# Fitting an antibody Fv to ribosomal protein bL21

The surface this Fv covers on bL21, a protein of the bacterial large ribosomal subunit, is mostly β-strand with loops at its edges. It sets nonpolar leucines and a proline among lysines, arginines and glutamates. The structures and binding effects below, however plausible, are predictions rather than measurements.

Target: MEKKAVIKTGGKQYLVEPGALLTIEKLDGSETMEEGGSISFDEVLMVLDGDEPKVGTPTVEGASVSATFLGNGRNKKVETLKYKSKSNYQKRYGHKQPHSKVRIEAIK

Starting Fv: VH: QITLKESGPTLVKPTQTLTLTCTFSGFSLATDKVASSWIRQPPGKALEWLALILANGLGLNNPSLKSRLTVTKDTSKNQVVLTMTNMDPVDTATYYCAREGSRYFLAYWGQGTLVTVSS VL: DIQMTQSPSSLSTSVGDRVTITCRASQGIDDFLAWYQQKPGKAPKLLIYEADSLQSGVASRFSGSGSGTDFTFTISSLQPEDVATYFCQQQLSTPWTFGQGTKLEIK

Binder residues carry H: (heavy) or L: (light), and target residues have no prefix. Numbering is sequential along each chain.

At the start, H:L54, H:L58 and H:L60 gather around P18, while L:F32 and L:Q91 rest against L21. H:Y104 lies on L70 and R103. Salt bridges join H:E100 to R103, H:R103 to E35, and both L:D31 and L:E50 to K101.

## The heavy-chain loops and CDR-L1

The predicted outcome of H:L60F, H:Y104E and L:T94N is a large loss of binding relative to the start. Originally H:L60 leans on P18, H:Y104 covers L70 and R103, and L:T94 grazes E17. The variant has no reliable pose, so its contacts are unknown. Glutamate might suit R103 yet sit badly against nonpolar L70, though the bulkier H:F60 could also be responsible.

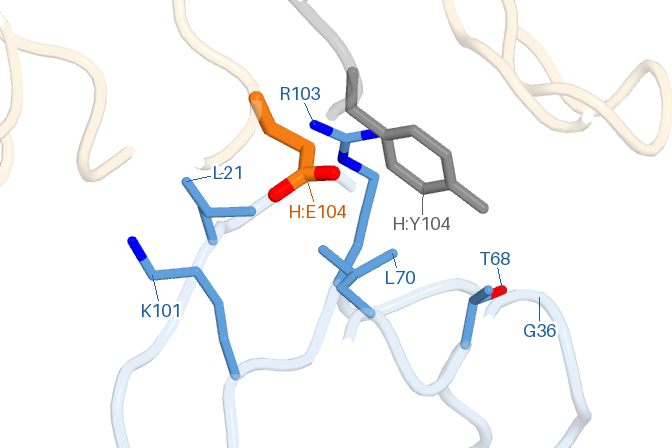
H:Y104E near target L21, L70 and R103, with the old side chain gray, the new one orange and target residues blue. Here and below, any dashes link polar atoms that lie close in one sampled model; the text follows the consensus of the predictions, so the two can differ.

H:L54H with H:Y104R is computed to be strongly unfavorable, and the Fv cannot be placed with confidence. Histidine brings a polar ring where H:L54 fits against P18, G19 and E105, while arginine puts positive charge beside R103. Poorer packing and repulsion are both plausible causes.

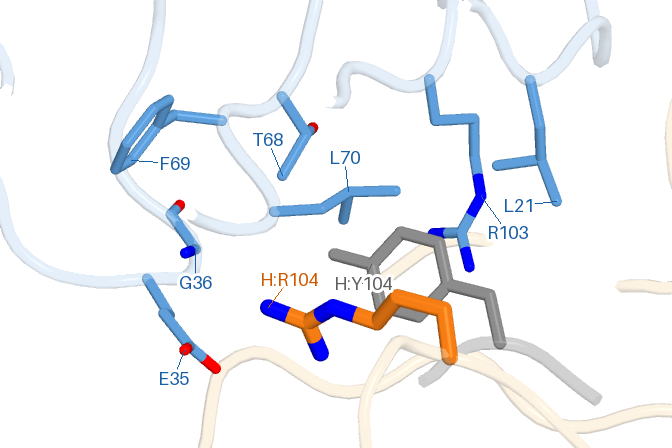
H:Y104R beside target L21, L70 and R103.

For H:L54I, H:E100D and L:D30N together, we'd expect much weaker binding than the start's. Each looks conservative, but isoleucine branches earlier than the leucine against P18, aspartate has less reach toward R103, and asparagine neutralizes the group that hydrogen-bonds to T23. No dependable pose emerges to show which matters.

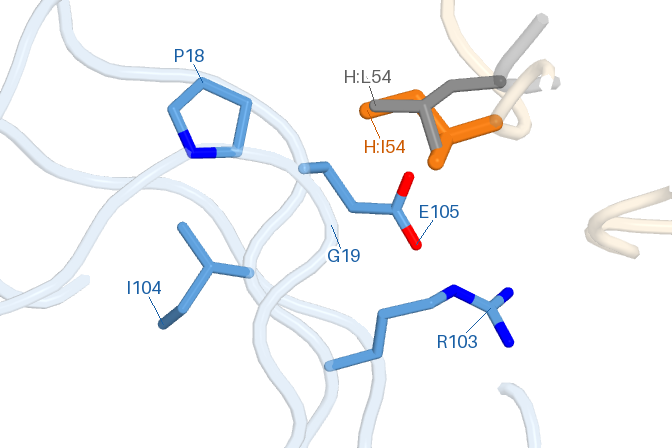
H:L54I among target P18, G19 and E105.

The modelled outcome of L:F32I alone is a loss. Phenylalanine spans L21, L22 and K101, whereas isoleucine reaches only L21. The Fv shifts and L:D30 loses its hydrogen bond to T23. New contacts appear (H:F105 against L21, a salt bridge from L:D52 to K76, a hydrogen bond from L:T94 to E17) without making up the difference. The broad, flat ring probably fills this spot better than a compact branched side chain.

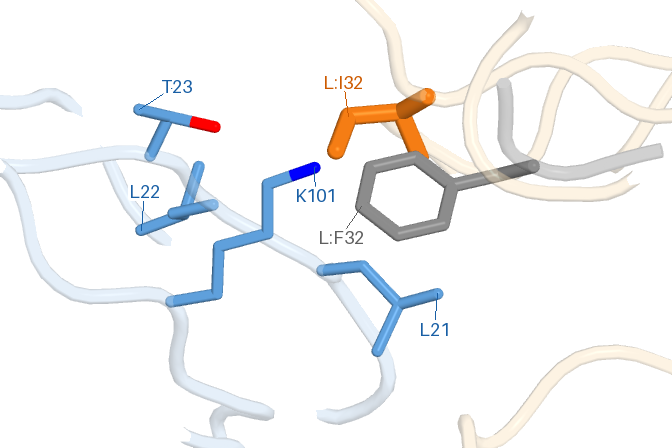
L:F32I with target L21, L22, T23 and K101.

## Around target L70 and R103

H:A35S with H:Y104L is predicted to be very unfavorable compared with the start. H:A35 only brushes R103, while H:Y104 lies against both R103 and L70, and neither replacement can be located reliably. Leucine keeps the position hydrophobic but gives up the ring and hydroxyl. That may be the cost, although the serine's share is unknown.

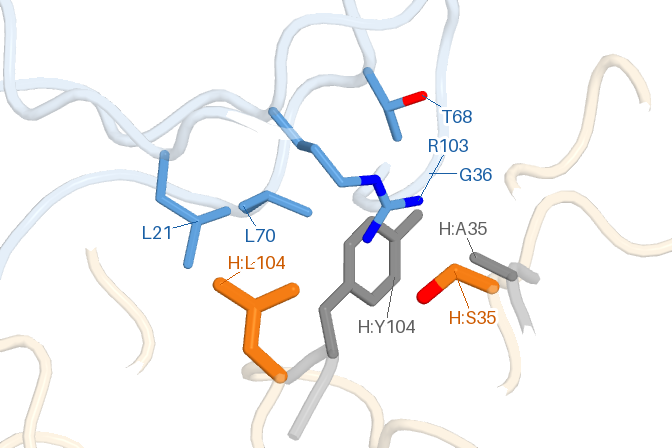
H:Y104L and H:A35S near target L21, L70 and R103.

With H:L58W and H:Y104D, we'd again expect far weaker binding, and the bound arrangement is uncertain. Tryptophan may crowd P18 where leucine fits, and aspartate would hold a charge close to L70. This echoes the H:Y104E variant, but neither tests an acid alone.

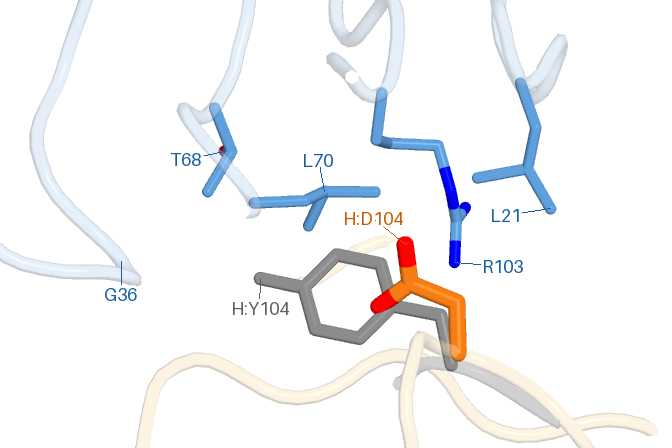
H:Y104D laid onto the earlier design's pose, near target L21, L70 and R103.

H:E100K by itself brings a large predicted loss in engagement of the target. Glutamate forms a salt bridge with R103, and with lysine there is no trustworthy pose. The likely explanation is that reversing the charge turns attraction into repulsion. The start remains the best design so far.

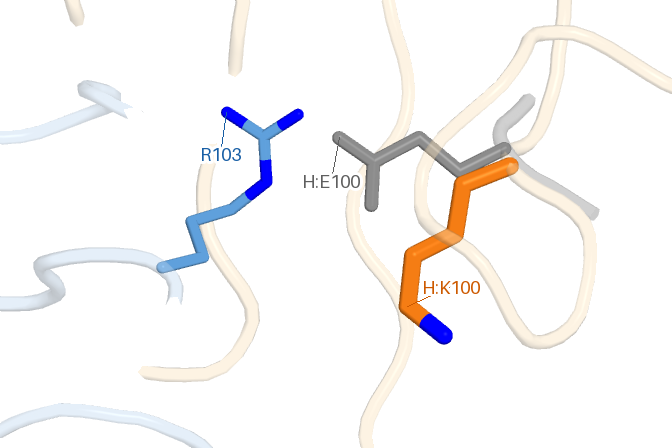
H:E100K and target R103.

## CDR-L3 and the surroundings of target L21

L:L92Q is computed to be favorable. Leucine only skims A20 and L21, but with glutamine the Fv shifts and the backbone of L:Q92 hydrogen-bonds to the backbone of L21. Since the side-chain amide does not make this bond, the benefit is probably indirect, with glutamine letting the loop settle against the strand. This becomes the best design so far, and L:Q92 is carried forward.

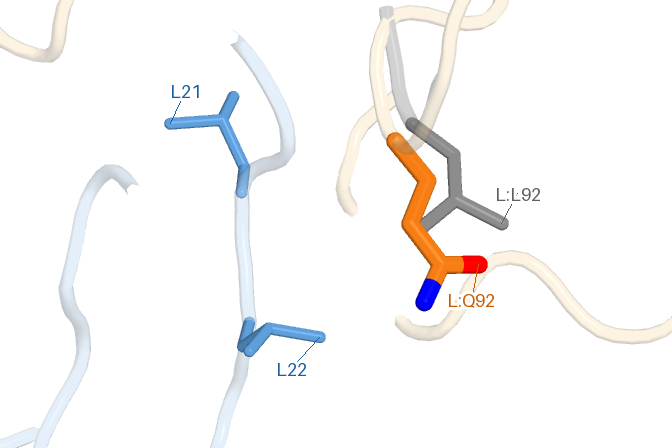
L:L92Q alongside target L21 and L22.

Adding H:Y104H and L:F32M should leave predicted binding far below that of the best design so far. Histidine offers a smaller, more polar ring to L70 and R103, and flexible methionine replaces the flat face against L21, L22 and K101. Both might loosen the packing, but the modelled complex is too uncertain to tell.

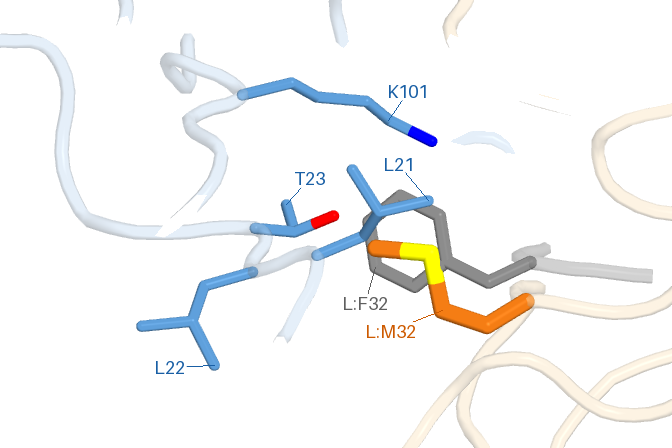
L:F32M near target L21, L22, T23 and K101.

The expected outcome of L:F32L with L:S93R is a large loss. L:S93 is in marginal contact with E17, so arginine might seem a natural partner, yet no credible pose results. Losing the ring against L21, L22 and K101 is a reasonable suspect given L:F32I, though arginine may contribute.

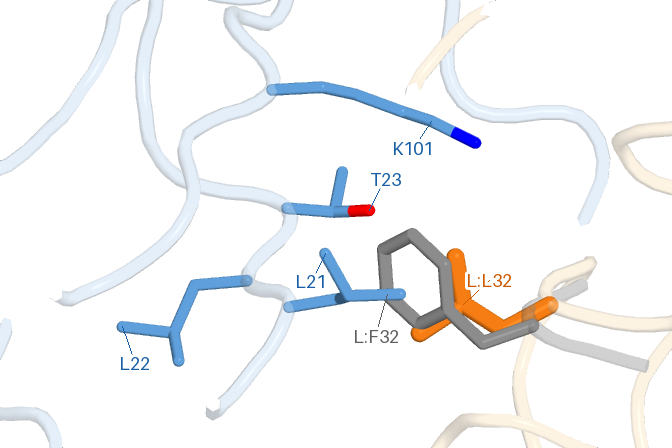
L:F32L beside target L21, L22, T23 and K101.

H:Y104S with L:T94H has essentially no effect on predicted binding. Serine still touches L70, adds L21, and hydrogen-bonds to R103 where tyrosine packed against it. L:H94 rests on G19, whereas threonine only grazed E17. Meanwhile H:R103 gains backbone hydrogen bonds with E35 and N72 and contact with G71, but L:Q92 loses its bond to L21. These trades appear to cancel, so a ring at H:104 is dispensable in at least this combination. Neither substitution is kept.

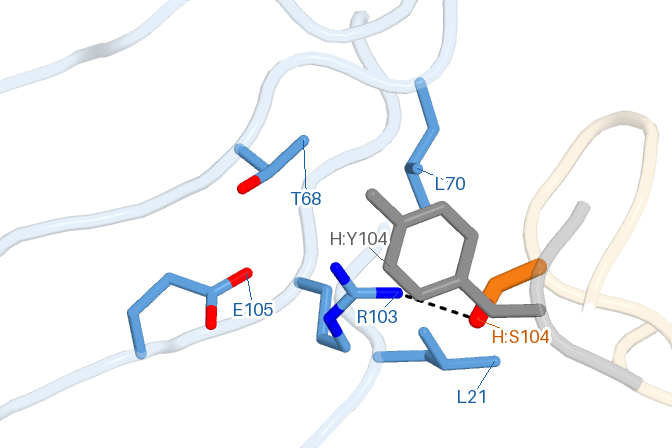
H:Y104S among target L21, L70 and R103.

For H:V34G with L:S93L, we'd expect stronger binding than in the best design so far. Where serine hardly reaches E17, leucine settles against E17 and A20, and H:R103 is no longer close to the like-charged K101. H:34 makes no lasting target contact as valine or glycine. Leucine's packing is the visible explanation, since alanine's methyl and glutamate's methylenes offer nonpolar surface, but glycine could also help by reshaping CDR-H1. Both are carried forward.

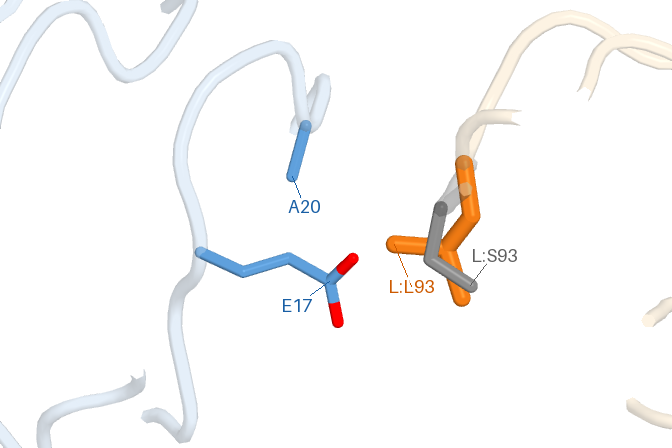
L:S93L with target E17 and A20.

## The rim and its neighboring loops

The computed outcome of H:F105H is no real change. Neither ring touches the target consistently, which probably explains the tolerance. Elsewhere H:L54 loses contact with G19 and H:R103 moves back near K101, with little apparent consequence. Phenylalanine stays.

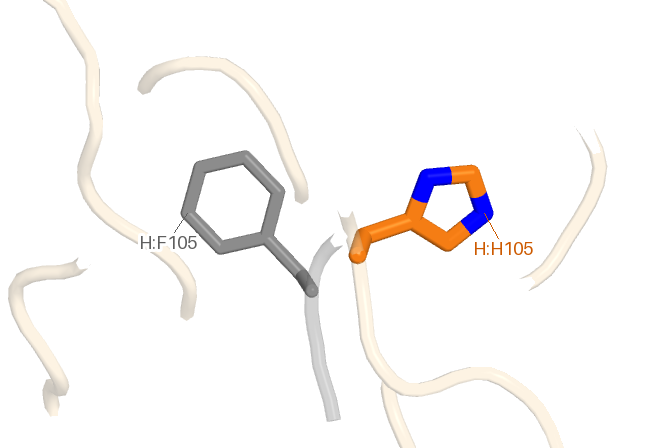
H:F105H, with no target residue close enough to be drawn.

H:N56S is predicted to be neutral. Although asparagine hydrogen-bonds to the E105 backbone at the start, in the best design so far it merely brushes E105 and A106. Serine just reaches E105, and H:L54 picks up contact with R103. There seems to be little to lose by shortening this polar side chain, but H:N56 is retained.

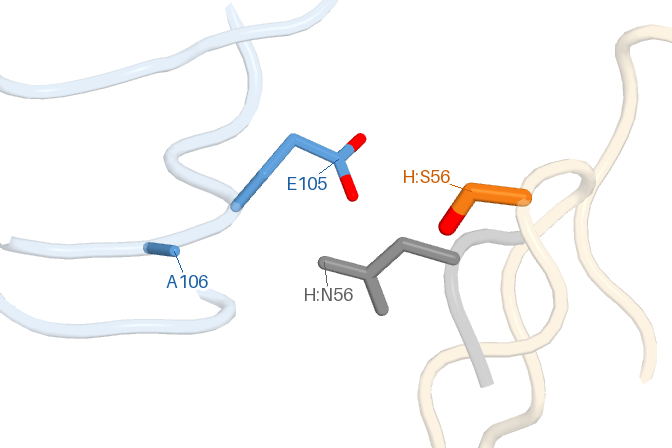
H:N56S next to target E105 and A106.

For H:K33E, L:D52W and L:Q92W together, expected binding is much weaker. Beforehand, H:K33 lies against G36, L:D52 forms a salt bridge with K76, and L:Q92 bonds to the L21 backbone. Afterward the Fv has no well-defined position. Tryptophan cannot keep that salt bridge, and its bulk might disturb CDR-L3, but neither effect can be separated from the charge reversal at H:33.

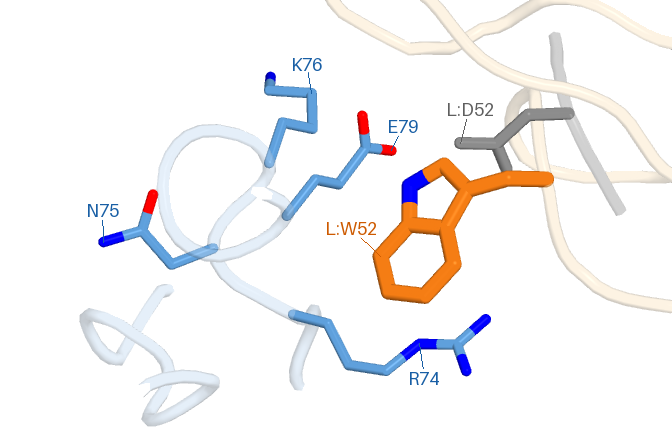
L:D52W near target R74, N75, K76 and E79.

The predicted outcome of H:D32S, L:S53G and L:Q91M is an improvement, and all three are kept. H:32 has no persistent contact either way, L:G53 gains only a faint touch on R74, and L:M91 engages L21 less than glutamine did, so the local contacts don't explain it. The gains lie elsewhere: H:K33 hydrogen-bonds to the G36 backbone, H:L54 meets R103, and H:R103 makes a backbone hydrogen bond with E35. The loops may be subtly readjusting, but no single substitution can take the credit.

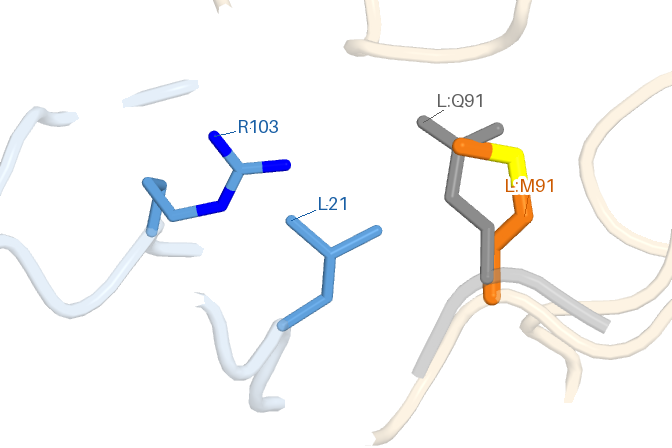
L:Q91M with target L21 and R103.

## What this surface wants from a binder

The best design overall carries H:D32S, H:V34G, L:S53G, L:Q91M, L:L92Q and L:S93L. It has a confidently modelled interface and is predicted to bind far better than the start.

Its sequence: VH: QITLKESGPTLVKPTQTLTLTCTFSGFSLATSKGASSWIRQPPGKALEWLALILANGLGLNNPSLKSRLTVTKDTSKNQVVLTMTNMDPVDTATYYCAREGSRYFLAYWGQGTLVTVSS VL: DIQMTQSPSSLSTSVGDRVTITCRASQGIDDFLAWYQQKPGKAPKLLIYEADGLQSGVASRFSGSGSGTDFTFTISSLQPEDVATYFCQQMQLTPWTFGQGTKLEIK

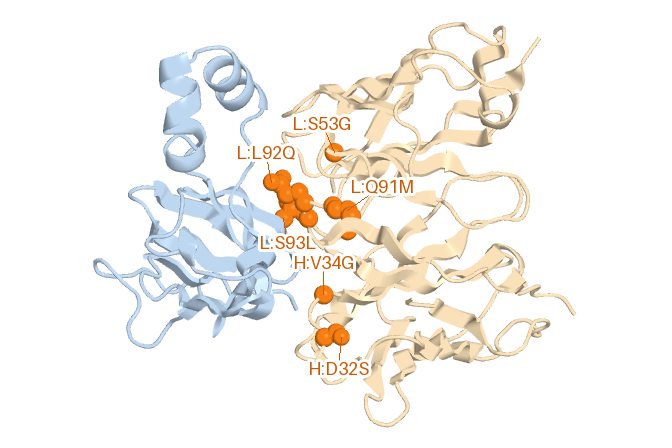
The whole final complex, with the target pale blue, the binder pale orange and side chains that differ from the start as orange spheres.

The predictions favor acidic side chains facing the target's basic ones: H:E100 at R103, L:D31 and L:E50 at K101, L:E50 and L:D52 at R74, and L:D52 at K76. Of these, only H:E100 is tested alone. They also favor an aromatic face at L:32 across L21, L22 and K101, with L:D30 bonding to T23 nearby. In CDR-L3, they prefer glutamine at L:92, which accompanies backbone pairing with L21, and probably leucine at L:93 against E17.

On the heavy chain, the best model keeps leucines at H:54 and H:58 over the P18 and G19 region. H:104 can pack as tyrosine or, alongside L:T94H, hydrogen-bond as serine, while H:56 and H:105 each tolerate the replacement tried.

The clearest things to avoid, by these predictions, are positive charge at H:100 and loss of the ring at L:32. Charged residues, leucine or histidine at H:104, replacements for H:L54, and added tryptophans also look risky, though each appears only in combination with other substitutions.